The starting design was a 114-residue nanobody modeled against a mostly helical surface of its target, an HTH HARE-type domain-containing protein from an Actinomycetes bacterium.

Target sequence: MDPREAALQVLRDDPEAELHWTVIWDRALKAGYVDPFTQAGARDEVVAALSAEARSGGIEKTSKGTYRLPRASPG

Starting nanobody: QVQLVESGGGLVQAGGSLRLSCAASGSTRIIIWSGWYRQAPGKQRELVAAIILSGKILYADSVKGRFTLSRDNAKNTVYLQMNSLKPEDTAVYYCNVEIGGEYWGQGTQVTVSS

The two are predicted to dock like this:
Amino acid sequence: MDPREAALQVLRDDPEAELHWTVIWDRALKAGYVDPFTQAGARDEVVAALSAEARSGGIEKTSKGTYRLPRASPG
Amino acid sequence: QVQLVESGGGLVQAGGSLRLSCAASGSTRIIIWSGWYRQAPGKQRELVAAIILSGKILYADSVKGRFTLSRDNAKNTVYLQMNSLKPEDTAVYYCNVEIGGEYWGQGTQVTVSS
């Protein structure tokens, strides 16, 4: 899976969670969404993708290094 | 600032063993990623083995069953036990750690003669 898609999929797997990028990366590895042996630089791409998606409004940055899916309706 | 000190490299005959060590100093923070890469002359650096944040250990297919990665959290040290060494394992081995930033050791030469 493309590292950007992998990061977003981790967030979709737990749509209510606020996750630090280190947890997003760890879950992507555990789920097999990225393969660190064939995808050199995938970690940096995940980090860059999360930052870019937050800047464009595709996801929400809740604190330093921490992201979540945009809320459709506040609970 | 974290400093990584690698040791344990050297010259060994095929079929032999070496144990690499990578000691991190200057931080006691949680290690998110720790592992070993290697680079042979004229080749790209490749991941050999890693411990991820959850504690799962990953190995390259070329080293499975021969290499064992372990970590001593009390000493902030990662070990790579390399058994049944082959000439194709010849490379500079680099320790790589993610601990609030990415850090690399200077590299240690492993040479496996036939």
């Amino acid at each position: 899976m493309d590292p950007r898609e992998a990061a977003l999929q981790v967030l979709r797997d737990d749509p209510e969670a606020e996750l630090h990028w280190t947890v997003i990366w760890d879950r992507a590895l555990k789920a097999g969404y990225v393969d660190p042996f064939t995808q050199a630089g995938a970690r940096d791409e995940v980090v860059a993708a999360l930052s870019a998606e937050a800047r464009s409004g595709g996801i929400e940055k809740t604190s330093k290094g921490t992201y979540r899916l945009p809320r459709a309706s506040p609970g | 600032q974290v400093q990584l000190v690698e040791s344990g490299g050297g010259l060994v005959q095929a079929g032999g063993s070496l144990r690499l060590s990578c000691a991190a100093s200057g931080s006691t923070r949680i290690i998110i990623w720790s592992g070993w890469y290697r680079q042979a002359p004229g080749k790209q650096r490749e991941l050999v083995a890693a411990i991820i944040l959850s504690g799962k250990i990953l190995y390259a297919d070329s080293v499975k069953g021969r290499f064992t990665l372990s970590r001593d959290n009390a000493k902030n040290t990662v070990y790579l036990q390399m058994n049944s060494l082959k000439p194709e394992d010849t490379a500079v081995y680099y320790c790589n750690v993610e601990i609030g930033g990415e850090y690399w050791g200077q590299g240690t030469q492993v040479t496996v003669s036939s």

All structures were computed, and every effect on binding is a prediction drawn from them, not a measurement. Residues are numbered sequentially along each chain, not by an antibody scheme.

In the nanobody's CDR1, Ile32 lay against target Thr22, and Trp33 against target Trp25, Leu29 and Pro36. CDR2 met the target helix bearing Asp26, Leu29 and Lys30, while nanobody Leu47, Leu58 and Ala60 gathered around Phe37 in a target loop. From CDR3, Glu98 and Glu102 formed salt bridges with target Arg43. Each mutant was built on and compared with the baseline, the best nanobody up to that point.

The first mutant changed isoleucine 52 to alanine, at a CDR2 position that rested on target Leu29. Predicted affinity was lower, and isoleucine stayed. The mutant could not be placed reliably on the target; a lone methyl group was probably too short to reach the leucine.

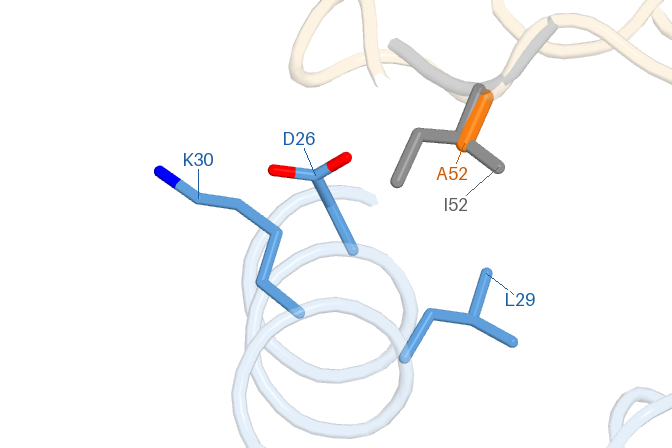
Isoleucine 52 (gray) to alanine (orange), overlaid on the baseline pose, with target Asp26, Leu29 and Lys30 in blue. Only one of the repeated predictions is pictured each time, with dashes for its possible hydrogen bonds; the text follows the consensus of the predictions, so the two can differ.

Lysine 56, which only grazed target Lys30, was changed to leucine. The substitution was predicted to be neutral and was not kept. Leucine made the same marginal contact, so removing a positive charge near the target lysine apparently offered little.

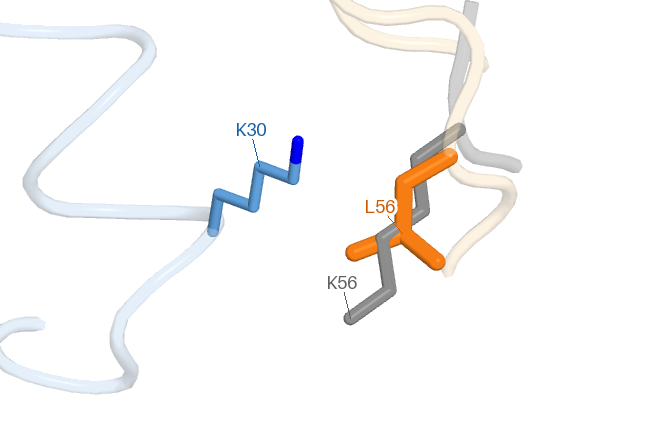
Lysine 56 to leucine, beside target Lys30.

Another mutant took the same lightly engaged lysine 56 to alanine. Predicted affinity was essentially unchanged, and the baseline stood. Alanine had no consistent target contact, although nanobody Glu98 now leaned on target Arg43. A long side chain at position 56 seemed dispensable in this background.

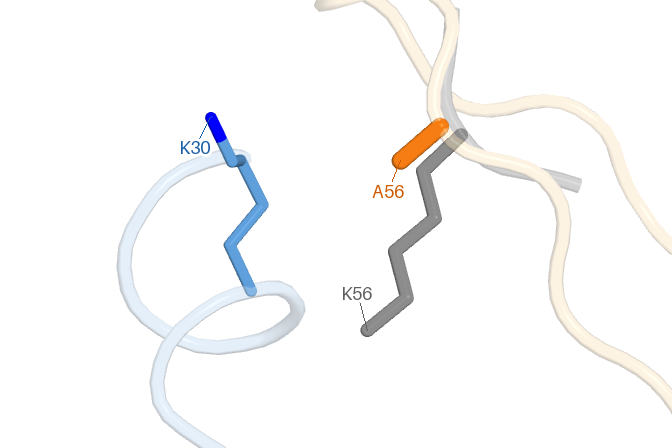
Lysine 56 to alanine, beside target Lys30.

In CDR1, isoleucine 30, which made no lasting contact with the target, became glycine. The predicted effect was positive, and Gly30 entered the baseline. Glycine made no lasting contact either, but nanobody Ile32 gained packing against target Trp21, while nanobody Glu102 lost its salt bridge. Glycine permits unusual backbone angles and may have let the loop settle differently.

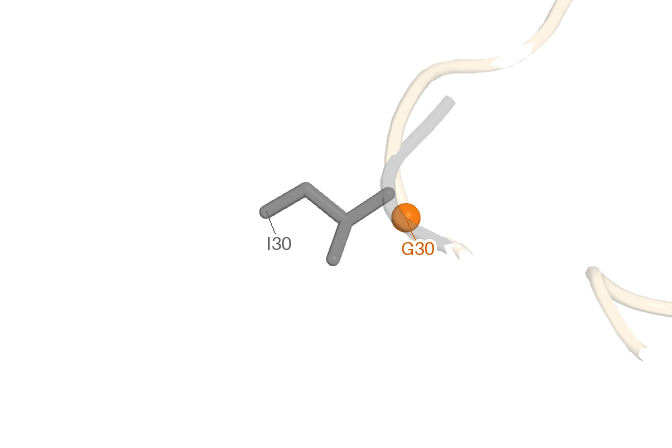
Isoleucine 30 to glycine, with no target residue near enough to be drawn.

Leucine 58 of CDR2, by now touching both Pro36 and Phe37 of the target, was changed to lysine. This was predicted to weaken binding greatly, and leucine was retained. No dependable pose emerged, plausibly because burying a charge against two nonpolar rings is costly.

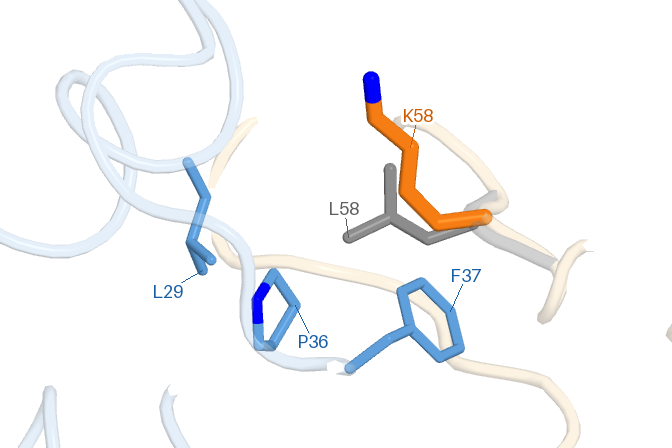
Leucine 58 to lysine, overlaid on the baseline pose, with target Leu29, Pro36 and Phe37.

The neighboring tyrosine 59, which merely brushed target Phe37, was changed to threonine. The mutant was level with the baseline by the score and was set aside. Threonine brushed the same residue, suggesting that the tyrosine ring had contributed little.

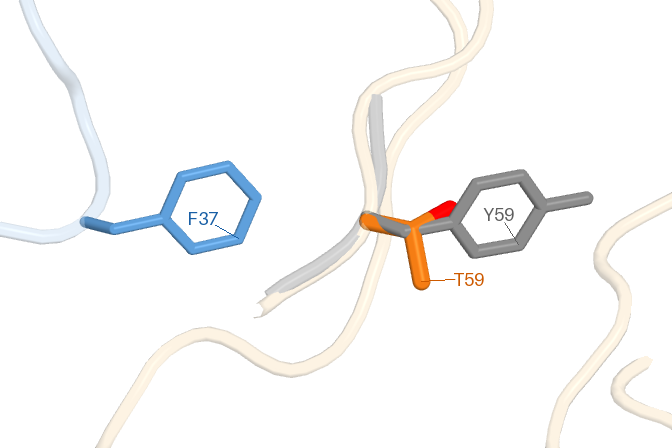
Tyrosine 59 to threonine, near target Phe37.

Tryptophan 33 to methionine altered a CDR1 residue that lay on target Leu29 and Pro36. The predicted effect was negligible, so tryptophan remained. Methionine made only glancing contact with those residues and target Trp25. The contacts do not explain why the looser fit cost so little.

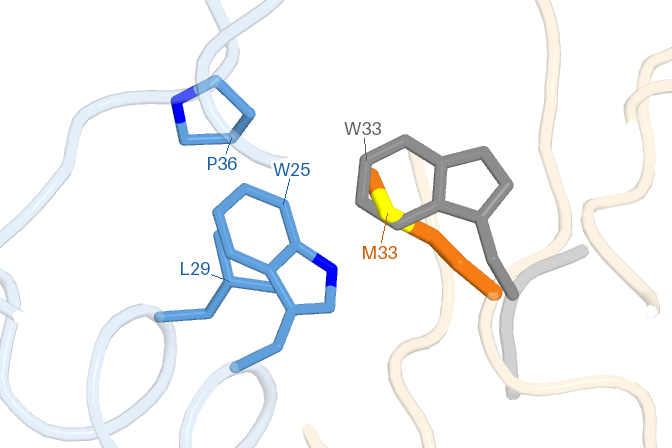
Tryptophan 33 to methionine, with target Trp25, Leu29 and Pro36.

Isoleucine 32, in contact with target Trp21 and Thr22, was changed to tyrosine. Predicted affinity was higher, and the substitution was carried forward. Tyrosine preserved both contacts, reached target Trp25 and Arg43, and hydrogen-bonded to the arginine. A broad ring with a polar tip likely suited this mixture of aromatic and charged neighbors. Elsewhere, nanobody Leu53 gained contact with target Val23.

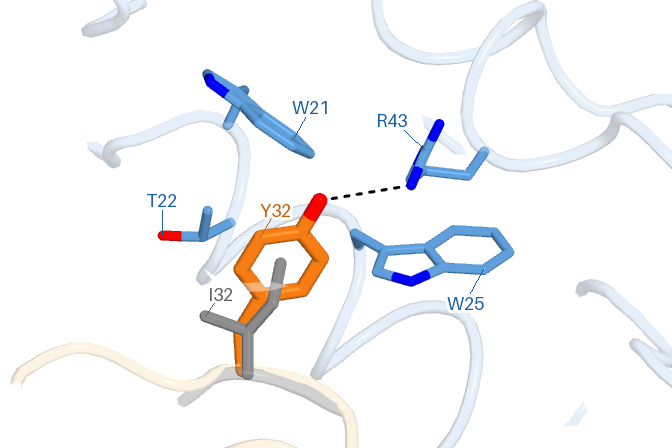
Isoleucine 32 to tyrosine, among target Trp21, Thr22, Trp25 and Arg43.

In CDR3, glutamate 98, which lay against target Arg43 and formed a salt bridge with it, became glutamine. The substitution was predicted to be beneficial and joined Gly30 and Tyr32 in the baseline. Glutamine held the arginine through a hydrogen bond. A neutral amide is cheaper to withdraw from water than a carboxylate, which may have outweighed the lost charge pairing.

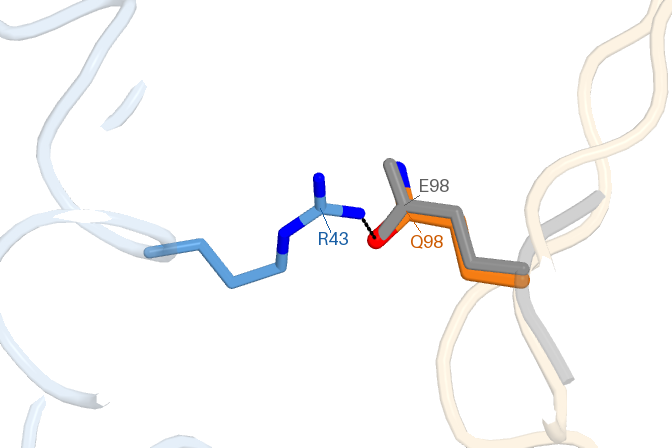
Glutamate 98 to glutamine, beside target Arg43.

Glutamine 98, with its hydrogen bond to target Arg43, was then changed to arginine. The predicted effect was strongly negative, and glutamine stayed. The mutant's placement was uncertain, but a longer, positive side chain facing another arginine would be expected to bring repulsion and crowding.

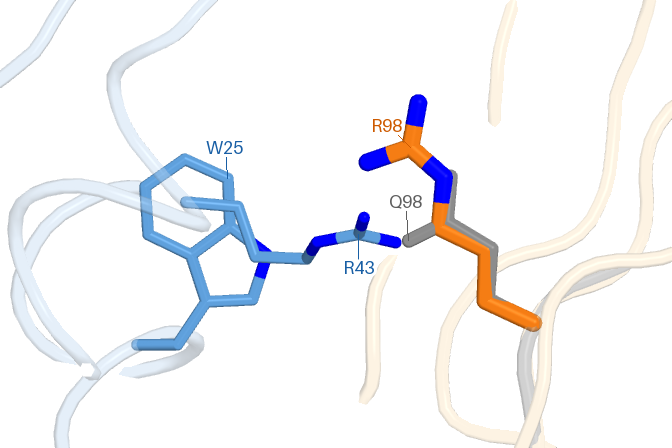
Glutamine 98 to arginine, overlaid on the baseline pose, with target Trp25 and Arg43.

Isoleucine 52, now resting on target Leu29 and Lys30, was changed to lysine. Predicted affinity was much lower, and the mutant was discarded. No trustworthy pose was obtained. Together with the alanine result, this suggested a need for nonpolar bulk here, with positive charge especially unwelcome beside the target lysine.

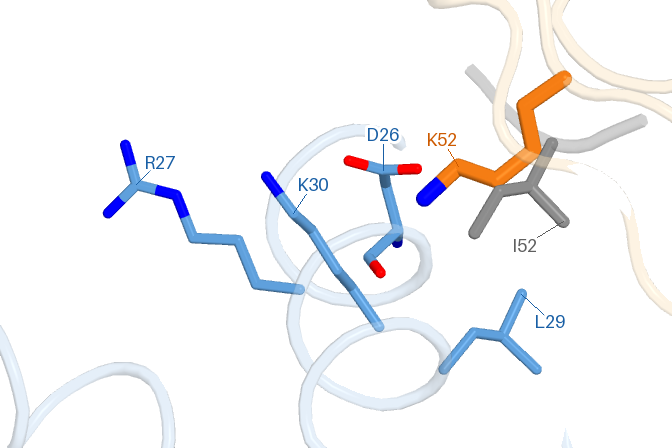
Isoleucine 52 to lysine, overlaid on the baseline pose, with target Asp26, Arg27, Leu29 and Lys30.

Serine 54 of CDR2, hydrogen-bonded to target Asp26 through both backbone and side chain, became histidine. This was predicted to be highly deleterious, so serine was kept. Histidine preserved that bonding and pressed against target Lys30. However, nanobody Ile52 and Lys56 lost their packing on that lysine, and Lys56 also lost a hydrogen bond it had by then formed to the lysine's backbone. The larger ring may have displaced its neighbors.

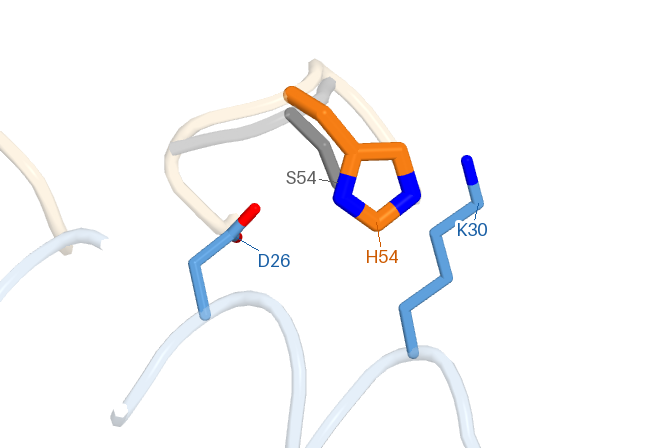
Serine 54 to histidine, with target Asp26 and Lys30.

Leucine 53 to serine altered a residue that touched target Val23 and Asp26 and bonded to the latter through its backbone. By the score the mutant was far inferior, and the baseline held. Serine kept the backbone bond and added a side-chain bond to the aspartate, but gave up leucine's packing. Nanobody Ile52 gained contact with target Asp26, while nanobody Leu58 lost target Pro36. The added bond apparently could not repay the lost nonpolar contact.

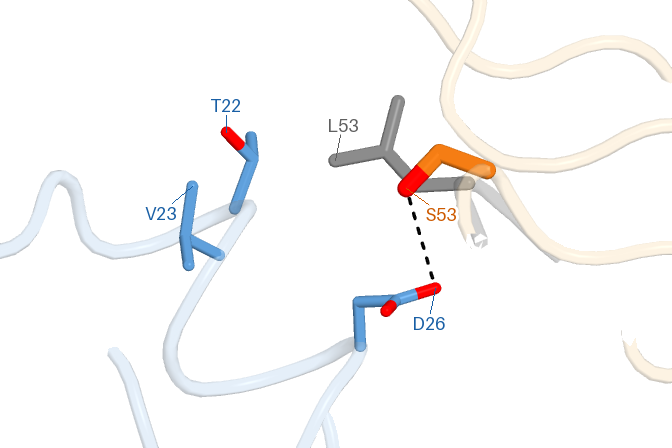
Leucine 53 to serine, with target Thr22, Val23 and Asp26.

Tyrosine 59, still at the fringe of target Phe37, was changed to leucine. The substitution was predicted to be neutral and was not adopted. Leucine remained peripheral, and nanobody Leu58 lost contact with target Pro36. As with threonine, the identity of residue 59 seemed to matter little.

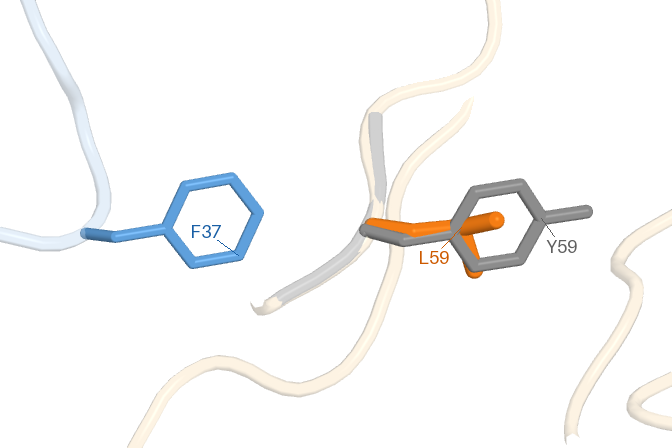
Tyrosine 59 to leucine, near target Phe37.

Tyrosine 32, nestled among target Trp21, Thr22, Trp25 and Arg43, became leucine. The change was predicted to weaken binding sharply, and tyrosine remained. Leucine only skimmed the arginine, and nanobody Leu53 lost target Val23. Hydrophobicity alone seemed unable to replace the ring's reach and flat face.

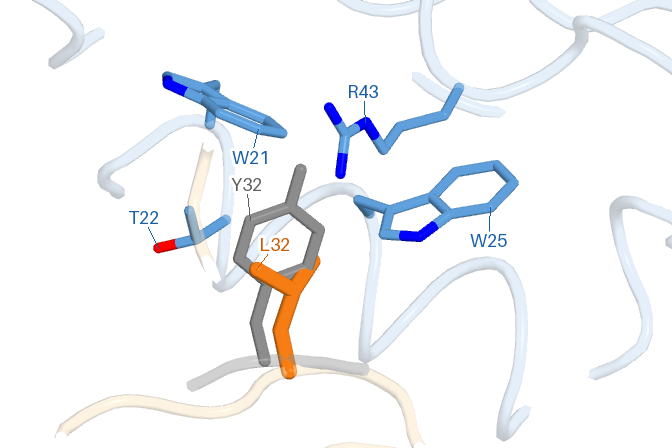
Tyrosine 32 to leucine, among target Trp21, Thr22, Trp25 and Arg43.

Leucine 53, seated against target Val23 and Asp26, was changed to asparagine. Predicted affinity was far lower, leaving the baseline as it was. Only the backbone hydrogen bond to the aspartate survived. Because asparagine is close to leucine in size, this result and the serine one pointed to a need for nonpolar character.

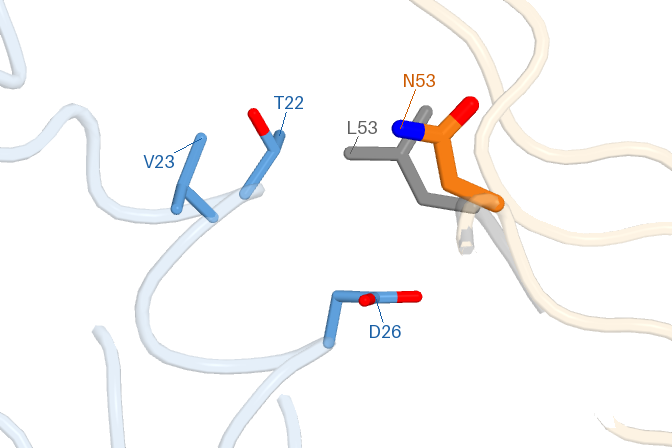
Leucine 53 to asparagine, with target Thr22, Val23 and Asp26.

Tyrosine 32, touching target Trp21, Thr22, Trp25 and Arg43, was changed to serine. The predicted effect was large and negative, and the mutant was dropped. Serine reached only the threonine. Nanobody Ser54 took over contact with target Lys30 from Ile52 and Lys56, and nanobody Gln98 leaned on target Arg43. A hydroxyl without the ring was presumably too small to span this patch.

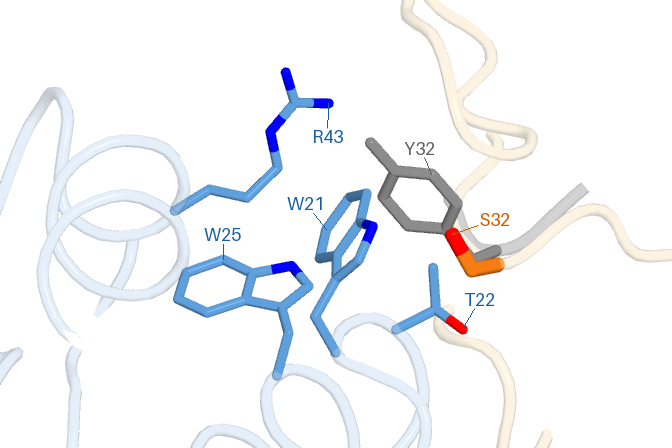
Tyrosine 32 to serine, among target Trp21, Thr22, Trp25 and Arg43.

The best design combined isoleucine 30 to glycine, isoleucine 32 to tyrosine and glutamate 98 to glutamine. It was far superior to the starting design by the score, and its interface was modeled with confidence.

Final nanobody: QVQLVESGGGLVQAGGSLRLSCAASGSTRGIYWSGWYRQAPGKQRELVAAIILSGKILYADSVKGRFTLSRDNAKNTVYLQMNSLKPEDTAVYYCNVQIGGEYWGQGTQVTVSS

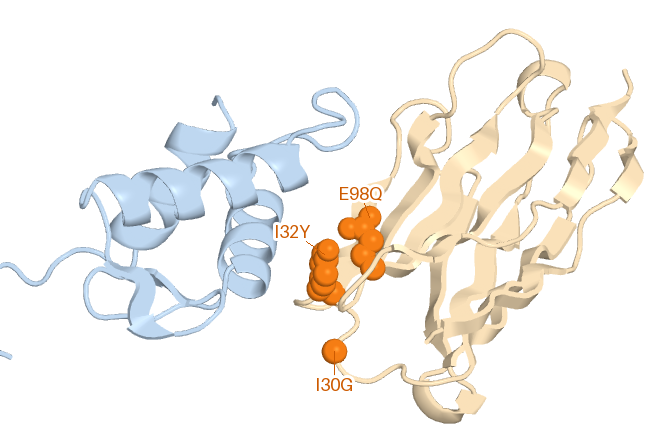
The final complex, with the target in pale blue, the nanobody in pale orange and side chains that differ from the start as orange spheres.

Against this target, the predictions favored tyrosine at binder position 32, spanning target Trp21, Thr22, Trp25 and Arg43, and glycine nearby at position 30. They favored bulky nonpolar side chains in CDR2: Ile52 on target Leu29 and Lys30, Leu53 on target Val23, and Leu58 on target Pro36 and Phe37. A small Ser54 suited hydrogen bonding to target Asp26, and neutral Gln98 suited target Arg43 better than either charged residue tried. Binder Leu47 and Ala60 also met the target loop, and binder Glu102 again paired with the arginine in the final model, but none of these was varied. Binder positions 33, 56 and 59 tolerated the substitutions tested, although 56 was varied only before it engaged target Lys30 closely. In the binder, the predictions argued against positive charge at 52, 58 or 98, smaller side chains at 32 or 52, polar ones at 53, and a bulky ring at 54.